Mutating a nanobody against a Burkholderiales ester cyclase

Target, the ester cyclase: MRTRCRRRGAWVTEADWSNHSALIGASGNANSRCKMRSIHMFEDTMDPHTREARQALIRRHVEAENAHRMDDTLATIHPDCVFEDVAMQRTWRGHAGAREYYRMWWDGLRIVVTPGADDRRMWTDDGTFVAETRFTGVHAGPFLGVAPTGRTVSFRFVVFVPFRDGLMAGERFYYDLDGLLRQLGVARAPLTT

Starting binder, a 122-residue nanobody: QVQLVESGGGLVQAGGSLRLSCAASGSTFRWVIVGWYRQAPGKQRELVAVINKSASPWYADSVEGRSTISSDNAKNTVYLQLSSLKPEDTAVYYCNAILRGLGTTEEVEDYWGQGTQVTVSS

A model of the two together, with the target as the first chain:
Amino acid sequence: MRTRCRRRGAWVTEADWSNHSALIGASGNANSRCKMRSIHMFEDTMDPHTREARQALIRRHVEAENAHRMDDTLATIHPDCVFEDVAMQRTWRGHAGAREYYRMWWDGLRIVVTPGADDRRMWTDDGTFVAETRFTGVHAGPFLGVAPTGRTVSFRFVVFVPFRDGLMAGERFYYDLDGLLRQLGVARAPLTT
Amino acid sequence: QVQLVESGGGLVQAGGSLRLSCAASGSTFRWVIVGWYRQAPGKQRELVAVINKSASPWYADSVEGRSTISSDNAKNTVYLQLSSLKPEDTAVYYCNAILRGLGTTEEVEDYWGQGTQVTVSS
Repeated sequence: MRTRCRRRGAWVTEADWSNHSALIGASGNANSRCKMRSIHMFEDTMDPHTREARQALIRRHVEAENAHRMDDTLATIHPDCVFEDVAMQRTWRGHAGAREYYRMWWDGLRIVVTPGADDRRMWTDDGTFVAETRFTGVHAGPFLGVAPTGRTVSFRFVVFVPFRDGLMAGERFYYDLDGLLRQLGVARAPLTT
Repeated sequence: QVQLVESGGGLVQAGGSLRLSCAASGSTFRWVIVGWYRQAPGKQRELVAVINKSASPWYADSVEGRSTISSDNAKNTVYLQLSSLKPEDTAVYYCNAILRGLGTTEEVEDYWGQGTQVTVSS
């Protein structure tokens, strides 16, 4: 019987946000052993200088993002970045892709990150930053084929931010797109139990 | 309890100017986003201008170049300056604000004022 032990992969390349290494085992024929660890066996091993630098980079990124300053925002992001929007099931790659993705949100909804006391922040065992926080905005431009309504929007999201070469390697976003579209007045039948 | 209060409306001749004000009564105005809207008789309410704490303001095409949205944090007030007014600008003007949660919550809530009339005569 083979036993495999893996570490979670980092979000490190444009190629494969969905194919990170789960638990990494080795060997074809050799005696590969790794036992399943308890739910607390992985500690954060990122050194304090790296953590502090990544925290500072995130603060710089959010400040630029909320100012809607494209060049300053992209300066915090690796040129080989990958932006995965899980709700839309779409991916944007490189600075050109990132620019298109930010323009969609900024021009359409004038989105800003709106931190609050209920926010959560954590680090994965491979040093990926994770945050749960809030966007707010106003539907001032076309967004996903919906003509501007002037309606305000507010919704919570979760983002995963991996790093590469001292920069953000991209983002993986989770949020309630159906709820957002309802806030814009896009009709949808209520779900019933 | 927070109530938004608009002021500064009135009757003005074409080509004139007005400054509208939006403030919260009875509490600290912890705004996140403030929008100015207007509704002319028989028309739908439309967005005129938007300000937040970080990004450059947004303006509707109909008022671009003739309006300025700004804030004065010392007075806890957001302003909409309208100039070169036209009869087509006649409407009830409303402010809407997304505020930080009131009381003990950190939720963001949106609030509307009751409106202020702007009438532009030719």

Every structure and outcome here came from computation, not from measurement. Numbering is sequential along each chain, and all mutations were in the binder.

The site centred on target strands: binder I33 lay across T136, G137 and V138, and binder I98 rested on T152. Framework residues Y37 and L47 met target G150. CDR2 reached the target's helical N66 and A67 and loop residue R110, while CDR3 touched its loop at P115 and A117. Each step was made on the working design, meaning the best so far, initially the starting sequence.

The first step was V32L, and predicted affinity fell far below that of the working design. This CDR1 residue touched target T114 as either valine or leucine, but binder L47 lost target V138, and binder R100 came close to the like-charged target R134. The longer side chain may have disturbed the surrounding fit.

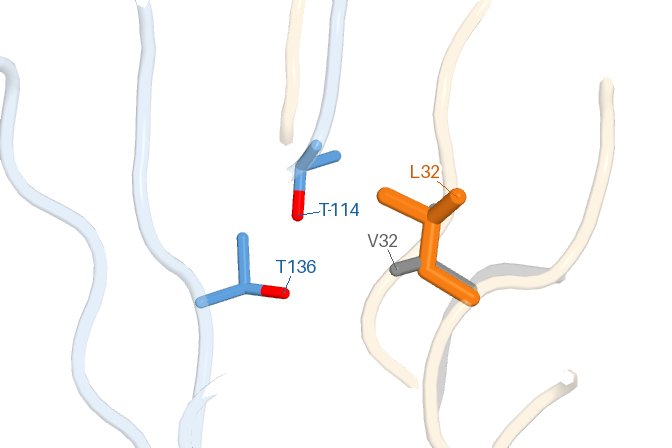
V32L beside target T114 and T136, with the old side chain gray, the new one orange and target residues blue. Throughout, dashed lines are the polar contacts of just the one model drawn; the discussion ignores those that don't recur across predictions.

Benchmarked against the working design, I98Y+V108T ranked far lower for predicted binding. In CDR3, Y98 kept target T152, hydrogen-bonded to its backbone and reached V153. T108, however, gave up valine's contact with target R134 and only grazed S154. Either the bulky ring or the more polar threonine could have been responsible.

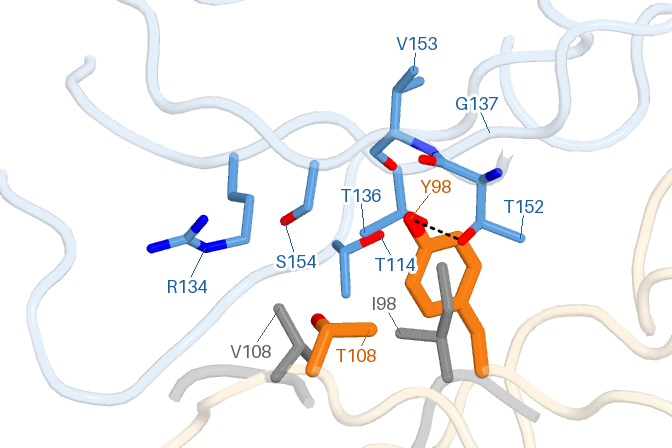
I98Y+V108T with target T114, R134, T136, G137 and T152 to S154.

With I98D, the modelled interaction was severely undermined. Aspartate stayed against target T152 and added a hydrogen bond, but the nanobody shifted, and its I33, L47 and S54 lost target V138, A140 and N66 respectively. One hydrogen bond probably could not repay the cost of drawing a charge out of water.

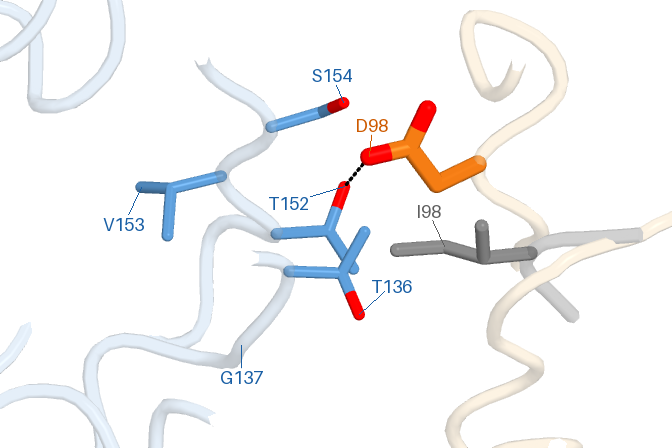
I98D with target T136, G137 and T152 to S154.

The prediction for E106K placed it below the working design. The CDR3 glutamate had leaned on target A117, whereas lysine found no lasting partner. Binder E107 gained a salt bridge to target R134 and a hydrogen bond to S154, but binder R100 also approached R134. Extra positive charge may have been unwelcome near that arginine.

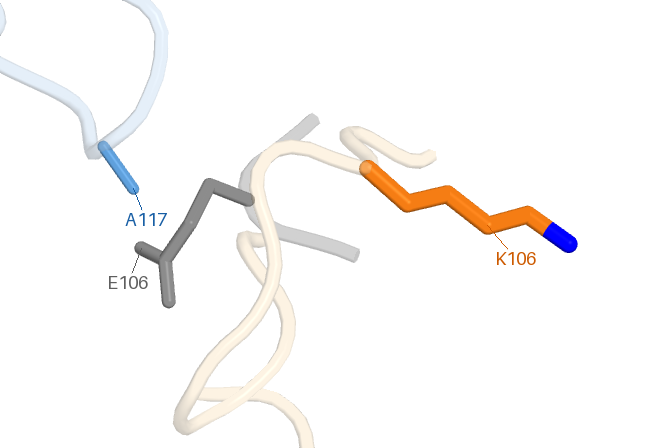
E106K beside target A117.

S56F+R100P versus the working design came out weaker in predicted binding. In CDR2, F56 kept the backbone hydrogen bond to target R110, with no packing from its ring. In CDR3, proline lost arginine's hydrogen bond to the target P115 backbone. That loss, or a stiffer loop, was a plausible cause, though neither mutation was tested alone.

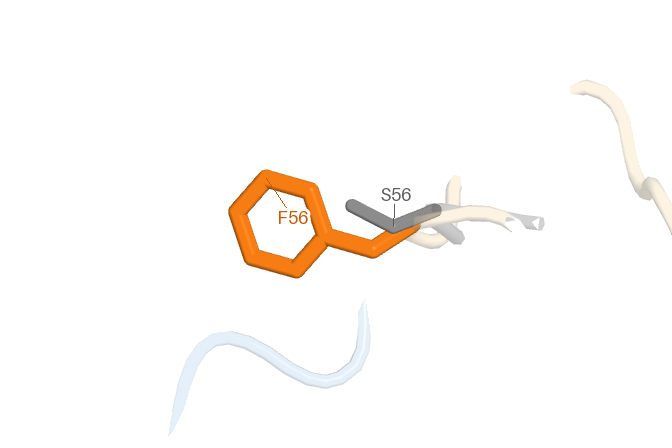
S56F, with no target residue near enough to draw.

For S56L+I98F, predicted affinity was diminished relative to the working design. F98 spread from target T152 onto T136 and S154, but L56 lost the backbone bond to target R110 and merely brushed it and A67. Binder A55 also lost its backbone bond to target N66, and binder I33 left target V138. Broader aromatic packing apparently did not offset these losses.

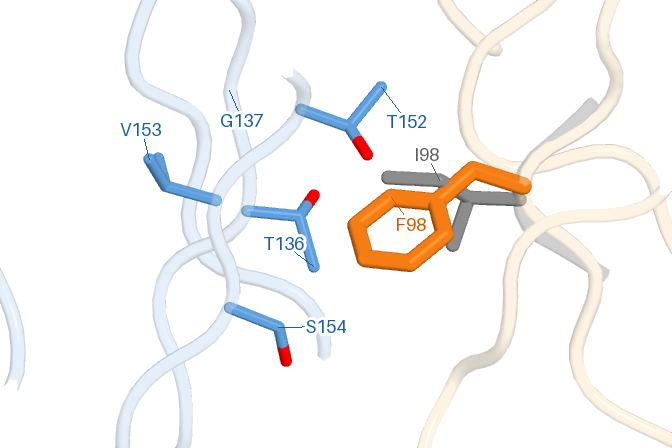
I98F with target T136, G137 and T152 to S154.

Compared with the working design, S54A ranked far lower for predicted binding. This CDR2 residue moved from target N66 to V112 as the nanobody repositioned. The bond from binder A55 to target N66 disappeared, as did CDR1 contacts with target T114 and V138. The contacts did not reveal why removing one hydroxyl moved so much.

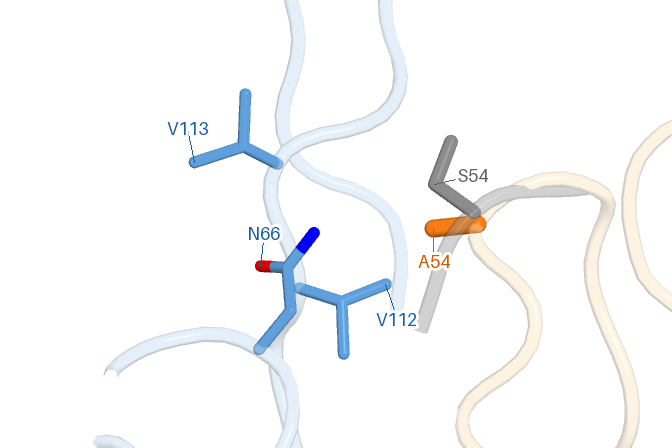
S54A with target N66, V112 and V113, the old binder laid onto the new pose.

V32L+R100F greatly undermined the computed interaction. Position 32 traded target T114 for R134, and F100 lay against target A117 without the bond to P115. The binder settled differently, its framework losing contacts at target G150 and A140. V32L had already fared badly alone, so the phenylalanine's share was unclear.

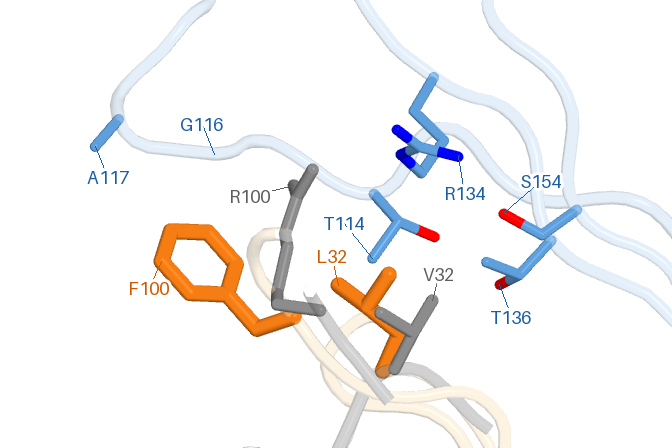
V32L+R100F near target T114, A117 and R134, the old binder laid onto the new pose.

Modelling S56Y+E106Y against the target placed it far below the working design. The tyrosines only preserved what the smaller residues had offered, a backbone bond to target R110 and contact with target A117, while binder I33 lost target V138. Added bulk may have strained the fit, but these modest changes hardly explained so large a drop.

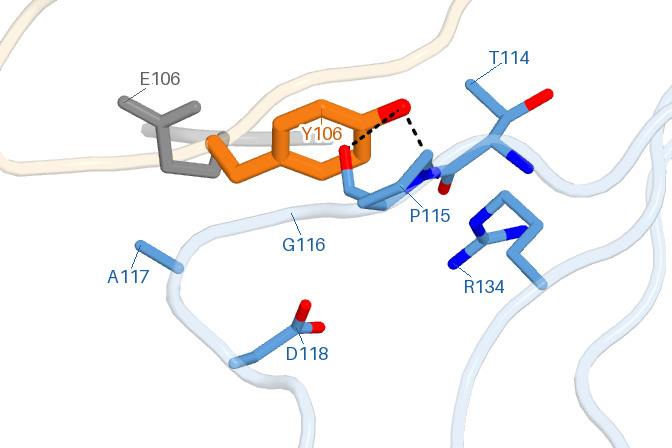
E106Y with target T114 to D118 and R134.

I33P versus the working design was predicted to be far weaker. The CDR1 proline kept target T136 and G137 but exchanged V138 for V112. The binder slid, its V32 leaving target T114 and its R100 losing the bond to target P115. Proline's short reach and constrained backbone probably made it a poor substitute for isoleucine.

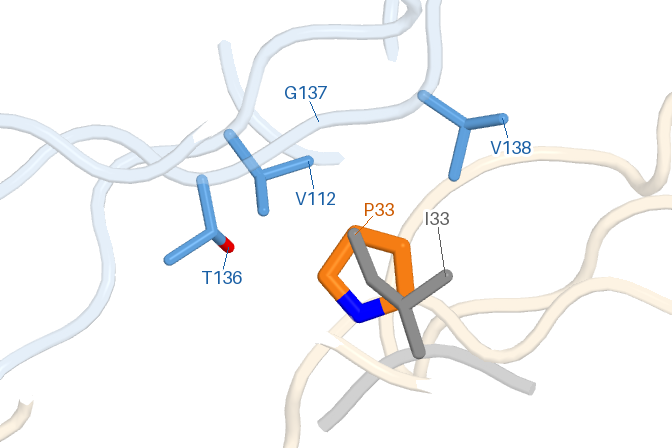
I33P with target V112, T136, G137 and V138.

For I33N+V50K, computed affinity was sharply diminished against the working design. Both I33 and CDR2's V50 had touched target V138. The variant could not be placed reliably, so its contacts were unknown, but an amide and a charge would be expected to suit that hydrophobic spot poorly.

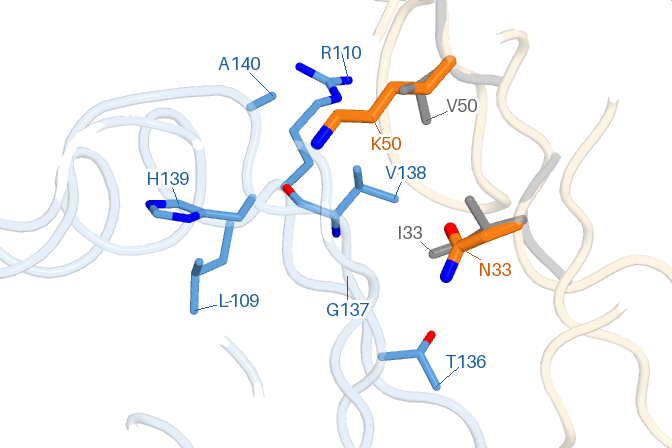
I33N+V50K laid onto the earlier pose, near target L109, R110 and T136 to A140.

Benchmarked against the working design, R100Q ranked higher for predicted binding and was carried forward. Glutamine kept the hydrogen bond to the target P115 backbone. Binder E106 gained contact with target G116 and a bond to the A117 backbone, although binder A55 lost its bond to target N66. A neutral donor plausibly served this loop without bringing positive charge near target R134.

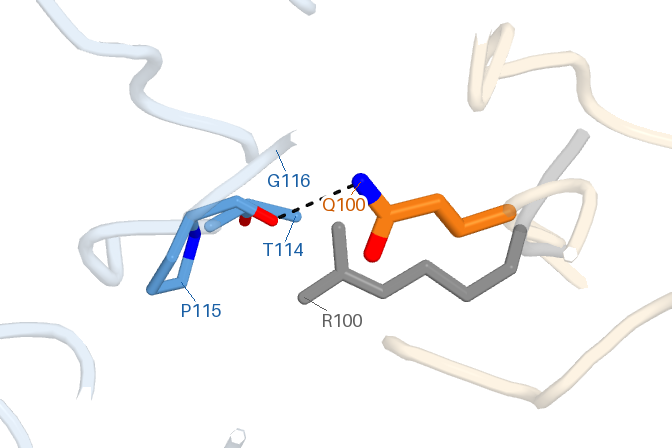
R100Q with target T114, P115 and G116, the old binder laid onto the new pose.

With K53N, the modelled interaction was essentially undisturbed. The CDR2 lysine had no stable partner, while asparagine touched target W11, and binder V32 picked up target T136. These additions brought no evident benefit, so the working design kept K53.

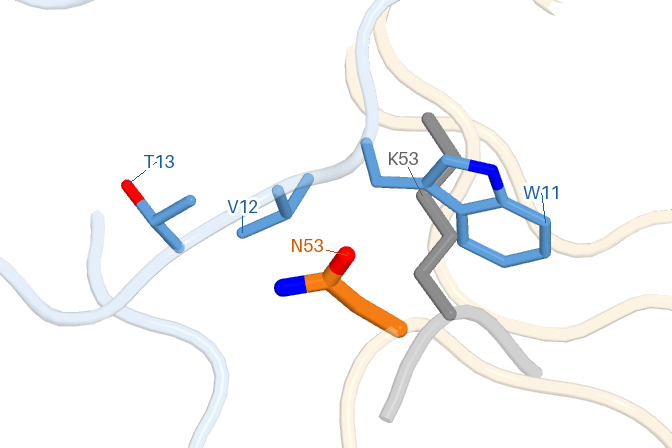
K53N with target W11, V12 and T13.

The prediction for R30F+L102Q put it far below the working design. CDR1's R30 had only skimmed target P115, and phenylalanine held no contact. CDR3 position 102 had no steady partner before or after. The binder nevertheless shifted, perhaps through altered loop shapes, as direct contacts did not explain the result.

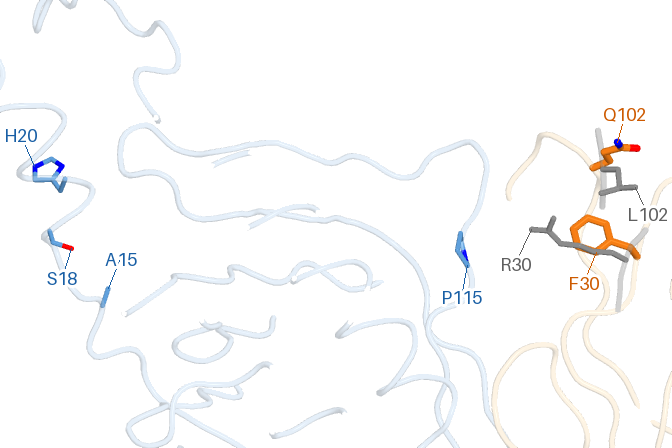
R30F+L102Q with target A15, S18, H20 and P115.

S54A+P57T versus the working design was stronger in predicted binding, and both CDR2 mutations were kept alongside R100Q. A54 stayed on target N66 and A67. Where proline had scarcely reached target R110, T57 made a backbone hydrogen bond to it. Binder N52 bonded to the target N66 backbone, and binder V32 and K53 gained target T136 and V112, though binder V50 and A55 lost contacts.

Replacing proline frees a backbone NH and may have let the loop settle better. Still, S54A alone had fared badly before R100Q was present, and P57T was never tried alone, so the gain belonged to the pair in this background.

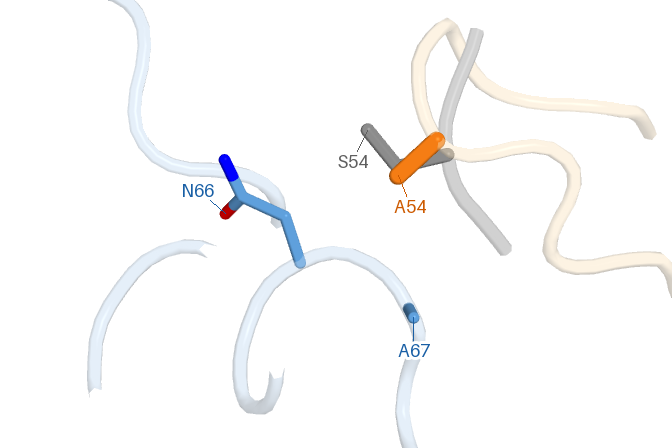
S54A beside target N66 and A67.

For S56G+T104S, predicted affinity dropped far below that of the working design. By now S56 rested on target A67 and H68 and hydrogen-bonded to H68 and R110, whereas glycine kept only a faint touch on R110. Binder I33 also lost target V112 and V138. CDR3 position 104 grazed target A117 either way, making the lost serine and a looser CDR2 the likelier, though unproven, cause.

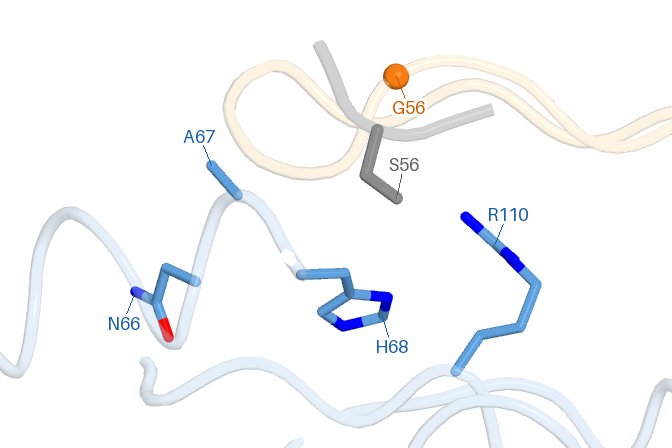
S56G with target N66, A67, H68 and R110.

The best design overall was S54A+P57T+R100Q, with a confidently modelled interface and predicted binding far better than at the start.

Its sequence: QVQLVESGGGLVQAGGSLRLSCAASGSTFRWVIVGWYRQAPGKQRELVAVINKAASTWYADSVEGRSTISSDNAKNTVYLQLSSLKPEDTAVYYCNAILQGLGTTEEVEDYWGQGTQVTVSS

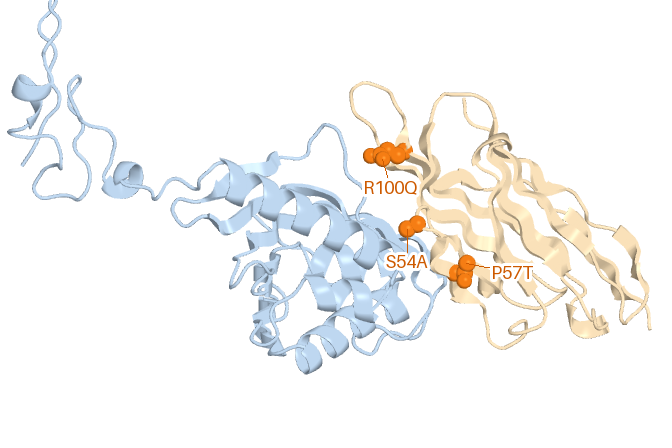
The whole final complex, target pale blue and binder pale orange, with side chains that differ from the start as orange spheres.

For this target, the predictions favored an aliphatic core: binder I33 over target V112 and T136 to V138, binder V32 on target T114 and T136, and binder I98 on target T136 and T152. Around it, binder Y37, L47 and W58 covered target G150, V138, A140 and R110, but were never varied. In CDR3 the predictions preferred a neutral hydrogen-bond donor at 100 for the target P115 backbone, and glutamate over lysine at 106. In CDR2 they favored a small, polar serine at 56 facing target H68 and R110, with A54 and T57 taken together.

They disfavored a longer side chain at binder position 32, proline at 33 and a negative charge at 98. Pairs that put aromatic rings at 56 or 98, or polar residues against target V138, also ranked lower. A new local contact was a poor guide by itself, and every variant in which binder position 33 lost target V138 was predicted to bind more weakly.